Researcher: The target is tRNA 2-thiouridine synthesizing protein A from Hyphomicrobiales, a small sulfur-carrier protein, and the stretch used here may be only one domain of it. The binder is a nanobody of 114 residues. Both are numbered sequentially along the chain shown.

Target sequence: MTTTILDLSGLKCPLPALKTRKALGGIAPGDRLEVRCTDPLALIDIPHLVNEMGYRLENTGRDGERSVFLIEKPADPA
Starting nanobody sequence: QVQLVESGGGLVQAGGSLRLSCAASGSLSSNAIMGWYRQAPGKQRELVAAIYSDGYVIYADSVKGRFTLSRDNAKNTVYLQMNSLKPEDTAVYYCNVIDRRLYWGQGTQVTVSS

Modelled complex:
Amino acid sequence: MTTTILDLSGLKCPLPALKTRKALGGIAPGDRLEVRCTDPLALIDIPHLVNEMGYRLENTGRDGERSVFLIEKPADPA
Amino acid sequence: QVQLVESGGGLVQAGGSLRLSCAASGSLSSNAIMGWYRQAPGKQRELVAAIYSDGYVIYADSVKGRFTLSRDNAKNTVYLQMNSLKPEDTAVYYCNVIDRRLYWGQGTQVTVSS
């Protein structure tokens, strides 16, 4: 299990969601992506994207002014 | 399985105040983020304010100093105190919660007349 960090600080809608989708496609099943954003719209765009893709939003948090999303790609296509 | 119930919207004259409430039913994690977004006709949805579980609040620039977001963790409820309202604040206001999933309220209309 590997966690890749994607720092999207400073990027605005629609870029955080677009880059997150691309990055999720590039990680192995069972791996995680940690996304860091500063755009307030990412608070809705990222969770929506994760749900749309059938991935798991494991955690949400904050690091200073960044929102932090921990996303897991399912190990098994279901 | 989280339901959000918004209240407090309505019609108010410019310069007036309203207080919006949003209560979450169901189980929320200790990391849930709660907030308010708004959408006026013909405009894109925009953040109004969001509050993290540790009490940190982010505000849109257009509402800073006029709106205050607070949270009662025991009741899983957020309150948006809106002061010095302007006609441009007219919109449908949506409560949301981010907690493993994104949950939305049904929206409450706020209309500010001049």
């Amino acid at each position: 299990m590997t966690t890749t960090i994607l720092d999207l600080s400073g990027l605005k809608c629609p870029l955080p969601a677009l880059k997150t989708r691309k990055a999720l496609g590039g990680i192995a099943p069972g791996d995680r992506l940690e996304v860091r954003c500063t755009d307030p719209l990412a608070l809705i765009d990222i969770p929506h994207l994760v749900n749309e893709m059938g991935y798991r939003l494991e955690n949400t948090g904050r690091d200073g002014e960044r929102s932090v999303f921990l996303i897991e790609k399912p190990a098994d296509p279901a | 399985q989280v339901q959000l119930v918004e209240s407090g919207g309505g019609l108010v004259q410019a310069g007036g105040s309203l207080r919006l409430s949003c209560a979450a039913s169901g189980s929320l994690s200790s990391n849930a983020i709660m907030g308010w977004y708004r959408q006026a006709p013909g405009k894109q949805r925009e953040l109004v304010a969001a509050i993290y579980s540790d009490g940190y609040v982010i505000y849109a620039d257009s509402v800073k100093g006029r709106f205050t977001l607070s949270r009662d963790n025991a009741k899983n409820t957020v309150y948006l105190q809106m002061n010095s309202l302007k006609p441009e604040d007219t919109a449908v206001y949506y409560c949301n919660v981010i907690d493993r999933r994104l949950y939305w309220g049904q929206g409450t209309q706020v209309t500010v007349s001049s």

What does the site on the target look like?

Modeller: It has two characters. Helices supply a greasy patch, with the target's Pro40, Leu41, Leu43, Ile44 and Pro47, bordered by His48 and Asn51. Beside it, strands and loops supply a more polar edge: Asn59, Thr60, Gly61, Arg62, Ser67, Gly64 and Glu65, with Leu57 and Thr38 nearby. Nothing here is measured: the structures are modelled, and each verdict on binding comes from how a structure prediction model rates that variant's interface.

Researcher: Trial 1 changes CDR2 of the starting nanobody, which is the first working design. Binder Asp54 forms a salt bridge with the target's Arg62. Does D54L make the binder stick better to the target?

Modeller: No, it is predicted to make binding much worse, so Asp54 stays. The model no longer finds a placement it trusts, which leaves no new contacts to read. The likely reason is charge: leucine cannot pair with Arg62 as aspartate does.

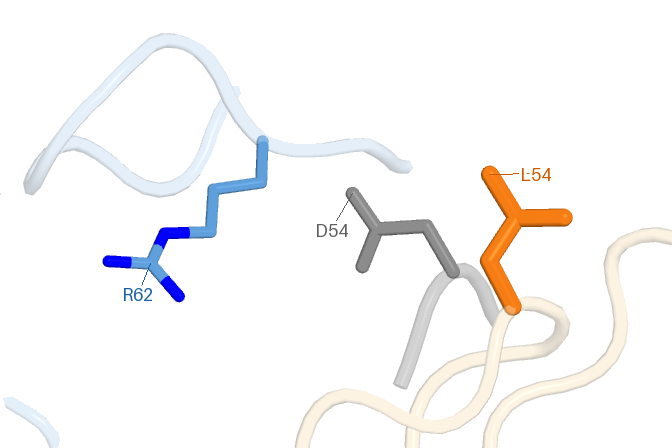
Close-up of D54L, with the old side chain in gray, the new one in orange and the target's Arg62 in blue. The close-ups each come from a single predicted structure, whose polar contacts are dashed; the discussion ignores those that don't recur across predictions.

Researcher: Trial 2 stays in CDR2, where binder Tyr56 lies against the same target Arg62. Predict the consequence of Y56R for target engagement.

Modeller: Probably much weaker engagement, and Tyr56 is kept. Again no reliable placement emerges. A plausible reading is that a second arginine brings positive charge towards Arg62, where the tyrosine offered a neutral aromatic ring.

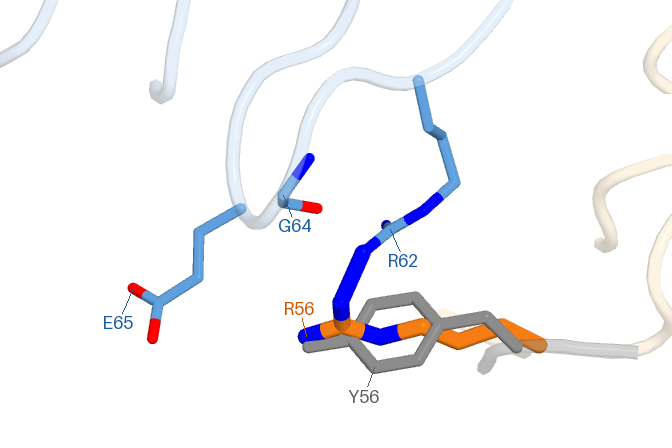
Close-up of Y56R beside the target's Arg62, Gly64 and Glu65.

Researcher: Trial 3 is a pair, I33L + L102Y. Binder Ile33, in CDR1, makes only slight contact with the target's Leu43 and Thr60, while Leu102, in CDR3, sits on Ile44 of the greasy patch. Is the pair expected to be affinity-enhancing or affinity-reducing?

Modeller: Expected to be strongly reducing, so neither replacement is carried forward. The model has no dependable pose for the pair. Tyrosine is bulkier and more polar than leucine, which may suit the patch around Ile44 poorly, but the trial cannot divide the blame between the two positions.

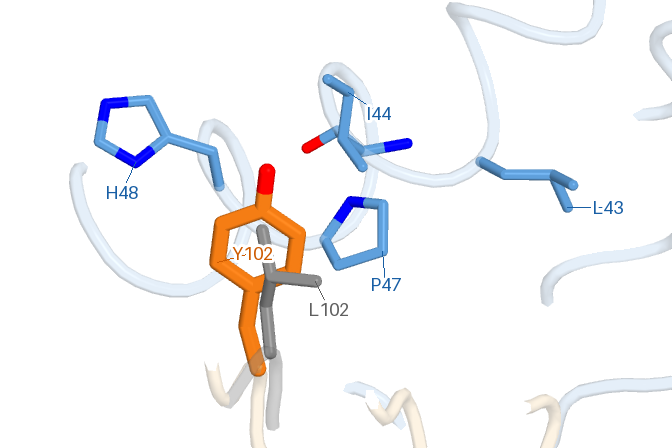
Close-up of L102Y, laid onto the earlier design's pose, near the target's Leu43, Ile44, Pro47 and His48.

Researcher: Trial 4 combines I33L with D54V. Ile33 still has its light touch on Leu43 and Thr60, and Asp54 its salt bridge with Arg62. Does the pair help or hurt?

Modeller: It is predicted to hurt, badly, and the working design is unchanged. The placement is lost here too. Valine, like the leucine of trial 1, has no charge to offer Arg62, so the missing salt bridge is a reasonable suspect. What I33L contributes remains unknown.

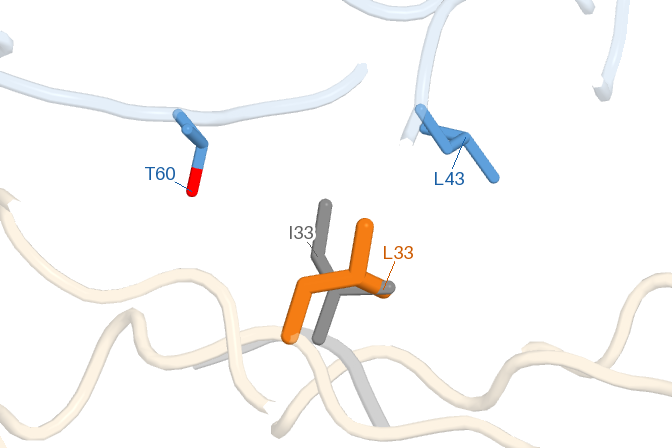
Close-up of I33L near the target's Leu43 and Thr60.

Researcher: Trial 5 moves to two neighbouring arginines in CDR3. Binder Arg100 lightly touches the target's Leu57 and Glu58, and Arg101 lightly touches Asn51. Does R100V + R101T make the binder stick better to the target?

Modeller: No, the pair is predicted to make binding worse, and both arginines stay. Val100 still brushes Leu57 but no longer Glu58, and Thr101 still brushes Asn51. Such small shifts don't explain the drop, nor do they show which replacement matters more.

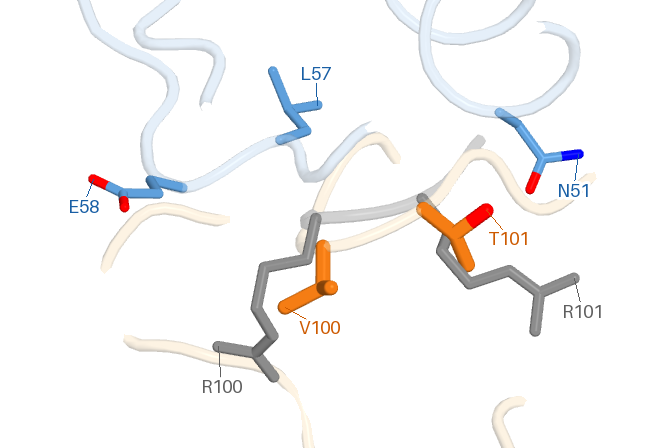
Close-up of R100V + R101T near the target's Asn51, Leu57 and Glu58.

Researcher: Trial 6 is a single replacement in CDR3. Binder Ile98 packs against Leu43 and Pro47 on the target's helices. Predict the consequence of I98L for target engagement.

Modeller: Probably stronger engagement, so Leu98 enters the working design. It keeps Pro47, gives up Leu43 and gains Thr60, while the backbone hydrogen bond from binder Asn31 to Thr60 disappears. Leucine and isoleucine are equally greasy and the same size, so the gain may come from leucine's different shape.

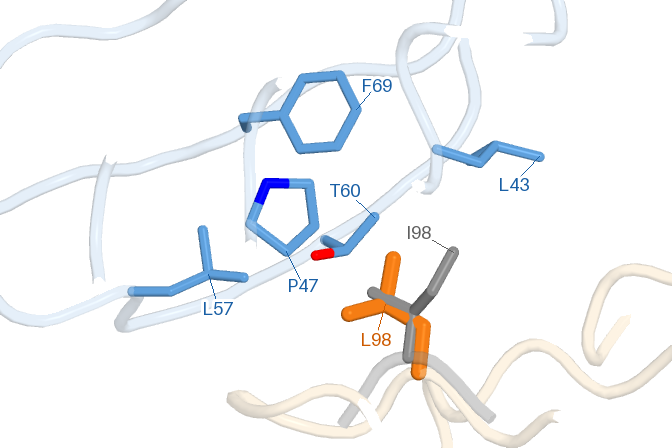
Close-up of I98L among the target's Leu43, Pro47, Leu57, Thr60 and Phe69.

Researcher: Trial 7 returns to binder Arg100, now with Leu98 in place. In this model Arg100 lies close to the target's Arg56, positive beside positive. Is R100V expected to be affinity-enhancing or affinity-reducing?

Modeller: Expected to be reducing, and Arg100 stays. Val100 ends up with slight contact to Leu57 and Glu58. Removing a like charge might have been thought favorable, so the contacts do not account for this result.

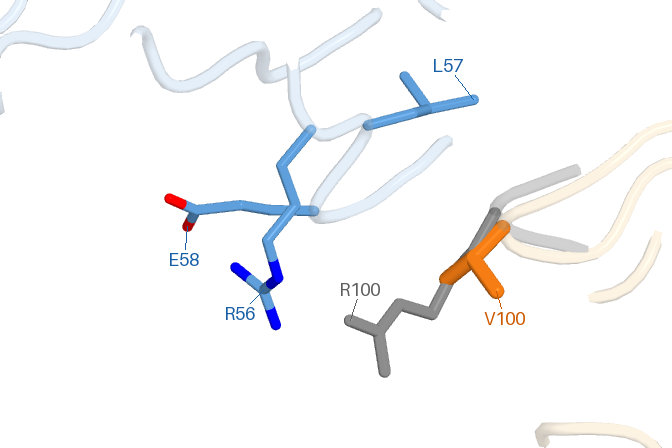
Close-up of R100V near the target's Arg56, Leu57 and Glu58.

Researcher: Trial 8 pairs N31K with R100A. Binder Asn31, in CDR1, hydrogen-bonds to the target's Asn59, and Arg100 is still near Arg56. Does the pair help or hurt?

Modeller: It is predicted to hurt, so both old residues remain. Lys31 only grazes Asn59 and Thr60, and Ala100 only grazes Leu57. Elsewhere, binder Ile58 gains Leu43 and Leu98 gains Leu57, but Leu102 comes off Ile44. The lost hydrogen bond may contribute, though the two replacements cannot be separated.

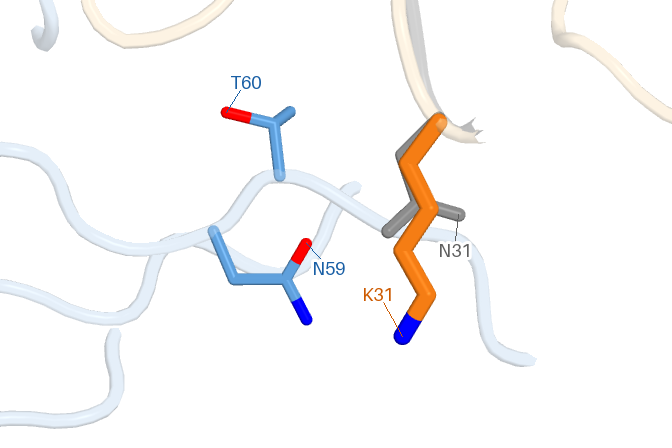
Close-up of N31K near the target's Asn59 and Thr60.

Researcher: Trial 9 changes two CDR2 positions. Binder Tyr56 lies against Arg62, and Ile58 packs on the target's Pro40. Does Y56W + I58K make the binder stick better to the target?

Modeller: Yes, the pair is predicted to improve binding, and both replacements join the working design. Trp56 holds Arg62 and also reaches Glu65. Lys58 stays on Pro40 and hydrogen-bonds to the backbone of Glu65. A larger aromatic surface and a new polar contact both look useful, but they arrive together, so neither can be credited alone.

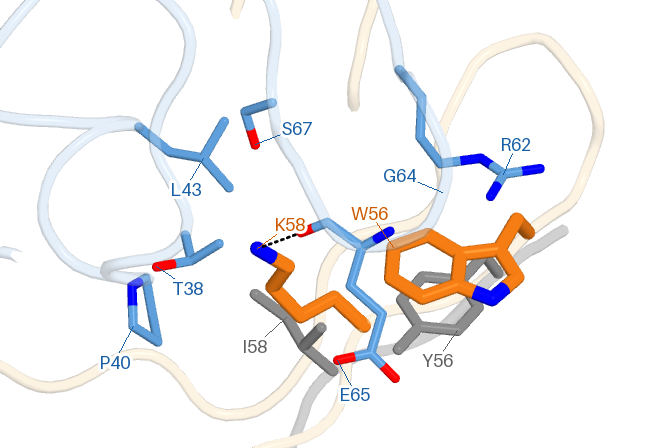
Close-up of Y56W + I58K around the target's Thr38, Pro40, Leu43, Arg62, Gly64, Glu65 and Ser67.

Researcher: Trial 10 puts isoleucine back at position 98, with Trp56 and Lys58 present. Binder Leu98 currently packs on Pro47 and Thr60. Predict the consequence of L98I for target engagement.

Modeller: Probably weaker engagement, so Leu98 is retained. Ile98 goes back to Leu43 and Pro47. Asn31 regains its backbone hydrogen bond to Thr60 and binder Tyr37 gains one to the backbone of Pro40, yet Leu102 loses Pro47. Side-chain shape is again the likely issue, since size and greasiness are unchanged.

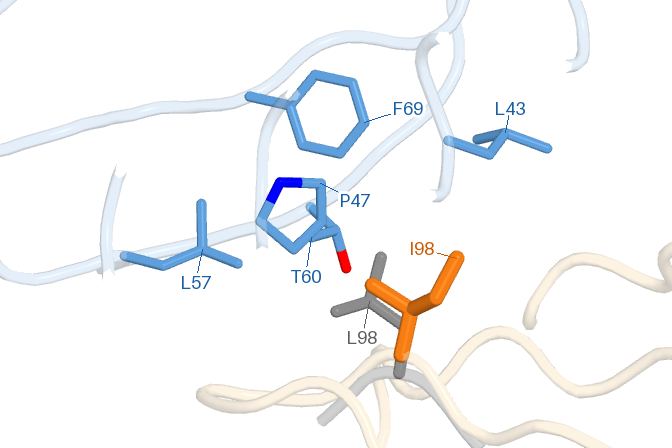
Close-up of L98I among the target's Leu43, Pro47, Leu57, Thr60 and Phe69.

Researcher: Trial 11 exchanges aromatics in CDR2. Binder Tyr52 packs on Leu43 and Arg62 and hydrogen-bonds to the target's Ser67, while Trp56 covers Arg62 and Glu65. Is Y52W + W56F expected to be affinity-enhancing or affinity-reducing?

Modeller: Expected to be reducing, and neither is adopted. Trp52 keeps Leu43 and Arg62 but not the hydrogen bond to Ser67. Phe56 keeps both of its partners, and Ile33 no longer packs on Thr60. The smaller ring at 56 or the bulkier one at 52 could be at fault; the pair does not say which.

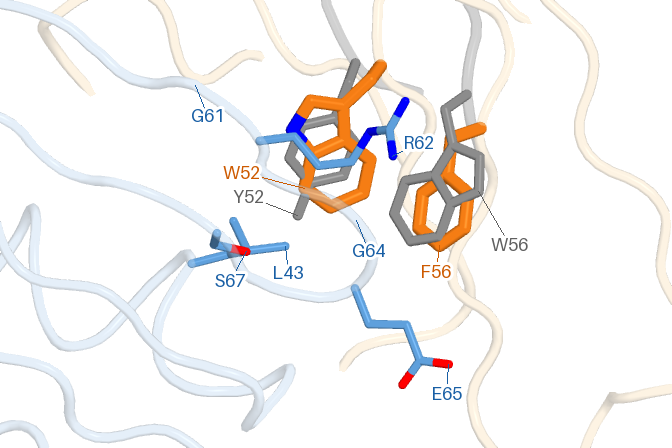
Close-up of Y52W + W56F near the target's Leu43, Gly61, Arg62, Gly64, Glu65 and Ser67.

Researcher: Trial 12 is a lone replacement in CDR3. Binder Leu102 now rests on both Ile44 and Pro47 of the greasy patch. Does L102P help or hurt?

Modeller: It is predicted to hurt severely, so Leu102 stays. Pro102 holds Pro47 but gives up Ile44. New contacts from Tyr52 to Gly61 and from Leu98 to Leu57 do not make up for it. Proline's smaller greasy side chain probably covers the patch less well.

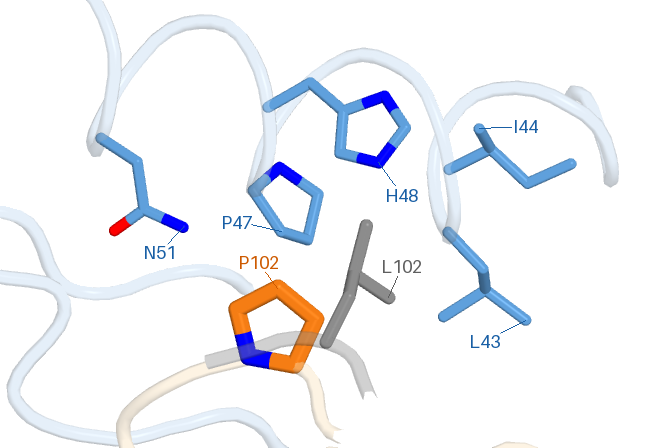
Close-up of L102P near the target's Leu43, Ile44, Pro47, His48 and Asn51.

Researcher: Trial 13 pairs Y52F with R100G. Binder Tyr52 has its packing on Leu43 and Arg62 and its hydrogen bond to Ser67, and Arg100 is near the target's Arg56. Does the pair make the binder stick better to the target?

Modeller: Yes, it is predicted to improve binding, and both replacements are carried forward. Phe52 loses the hydrogen bond but packs on Leu43, Gly61 and Arg62. Gly100 only skims Leu57. The added packing of Phe52 may help. Relief from Arg56 is a weaker argument, because valine at 100 removed the same charge and was predicted to do worse.

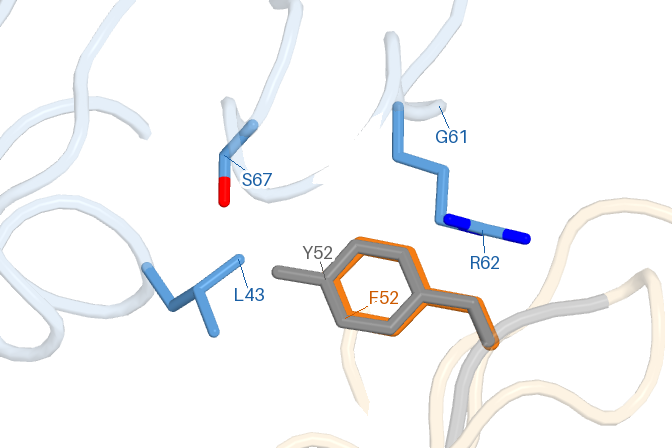
Close-up of Y52F near the target's Leu43, Gly61, Arg62 and Ser67.

Researcher: Trial 14 tests isoleucine at 98 once more, now beside Phe52 and Gly100. Binder Leu98 still packs on Pro47 and Thr60. Predict the consequence of L98I for target engagement.

Modeller: Probably much weaker engagement, and Leu98 remains. Ile98 swaps Thr60 for Leu43 while keeping Pro47, and Asn31 now packs on Asn59. The shape of the side chain is still the best guess, though the contacts alone don't show why the predicted loss is so large.

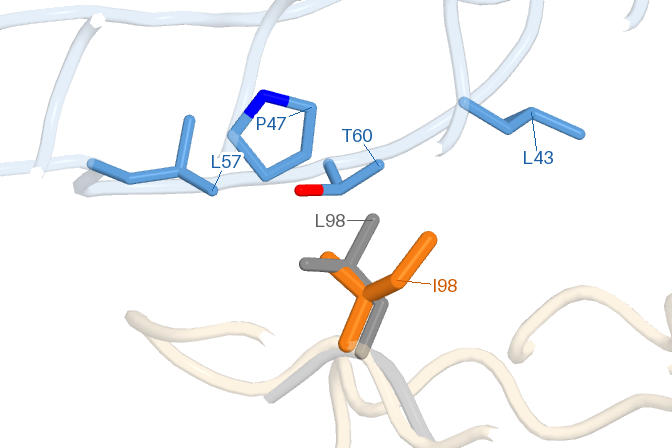
Close-up of L98I near the target's Leu43, Pro47, Leu57 and Thr60.

Researcher: Trial 15 goes to CDR1, where binder Met34 has no lasting contact with the target. Is M34R expected to be affinity-enhancing or affinity-reducing?

Modeller: Expected to be neither: predicted binding stays roughly level, and the working design keeps Met34. Arg34 makes no lasting contact with the target either, which fits the flat result.

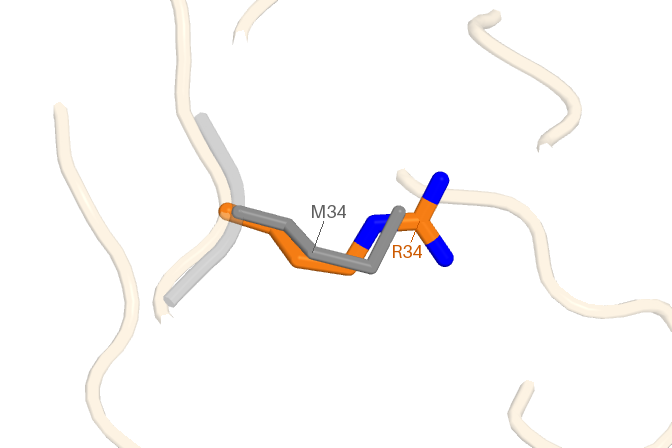
Close-up of M34R, with no target residue close enough to be drawn.

Researcher: Trial 16 joins L98I with D99S. Binder Leu98 has its usual partners, Pro47 and Thr60, and its neighbour Asp99 has no steady contact with the target. Does the pair help or hurt?

Modeller: It is predicted to hurt, so neither is taken up. Ile98 sits on Leu43 and Pro47 again, and Ser99 touches nothing steadily. Asn31 gains packing on Asn59 and a backbone hydrogen bond to Thr60, but Leu102 loses Pro47. Isoleucine at 98 is the likelier cause, given its earlier results; any effect of Ser99 is unclear.

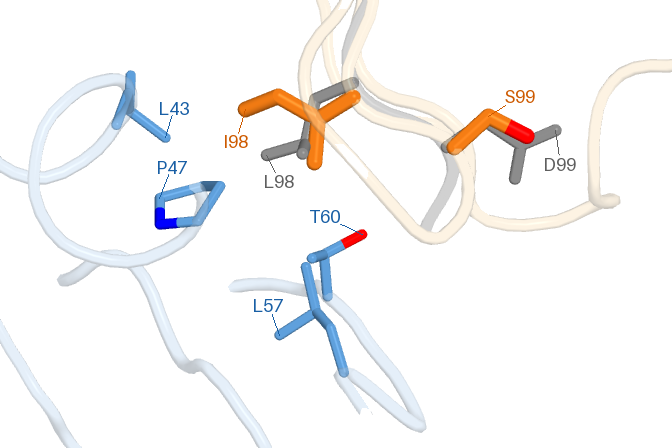
Close-up of L98I + D99S near the target's Leu43, Pro47, Leu57 and Thr60.

Researcher: Which design finishes as the overall best?

Modeller: The one from trial 13, carrying Y52F, Y56W, I58K, I98L and R100G. It is predicted to bind far better than the start, though confidence in its modelled interface is only moderate.

Final nanobody sequence: QVQLVESGGGLVQAGGSLRLSCAASGSLSSNAIMGWYRQAPGKQRELVAAIFSDGWVKYADSVKGRFTLSRDNAKNTVYLQMNSLKPEDTAVYYCNVLDGRLYWGQGTQVTVSS

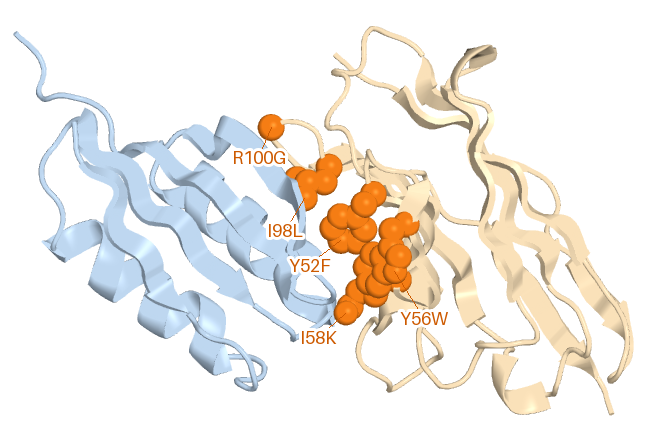
The whole final complex, with the target in pale blue, the binder in pale orange and the side chains that differ from the start as orange spheres.

Researcher: So what does this target want from a binder?

Modeller: The predictions favor greasy side chains over the helical patch and a negative charge plus aromatics around Arg62. At position 98, leucine is preferred to isoleucine in every comparison. At 102, leucine covers Ile44, Pro47 and His48 in the final model; proline is strongly disfavored, and tyrosine failed alongside I33L.

Around Arg62, keep Asp54 for its salt bridge and avoid uncharged replacements there. Position 56 favors a neutral aromatic over arginine. Tryptophan there and lysine at 58 came in together, so their shares are unknown, and in the final model Lys58 keeps Pro40 but not its hydrogen bond to Glu65. Phenylalanine at 52 looks good, with the caveat that it arrived with Gly100.

Researcher: And the less certain positions?

Modeller: Position 100 has no simple rule: valine is disfavored, alanine did poorly beside N31K, and glycine was accepted only with Phe52. Asn31 is worth keeping for its hydrogen bond to Asn59, though lysine there was never tried alone. Tyr37, Arg45, Leu47 and Trp104 also line the modelled greasy contact, but no replacement tests them. Position 34, away from the target, appears to matter little.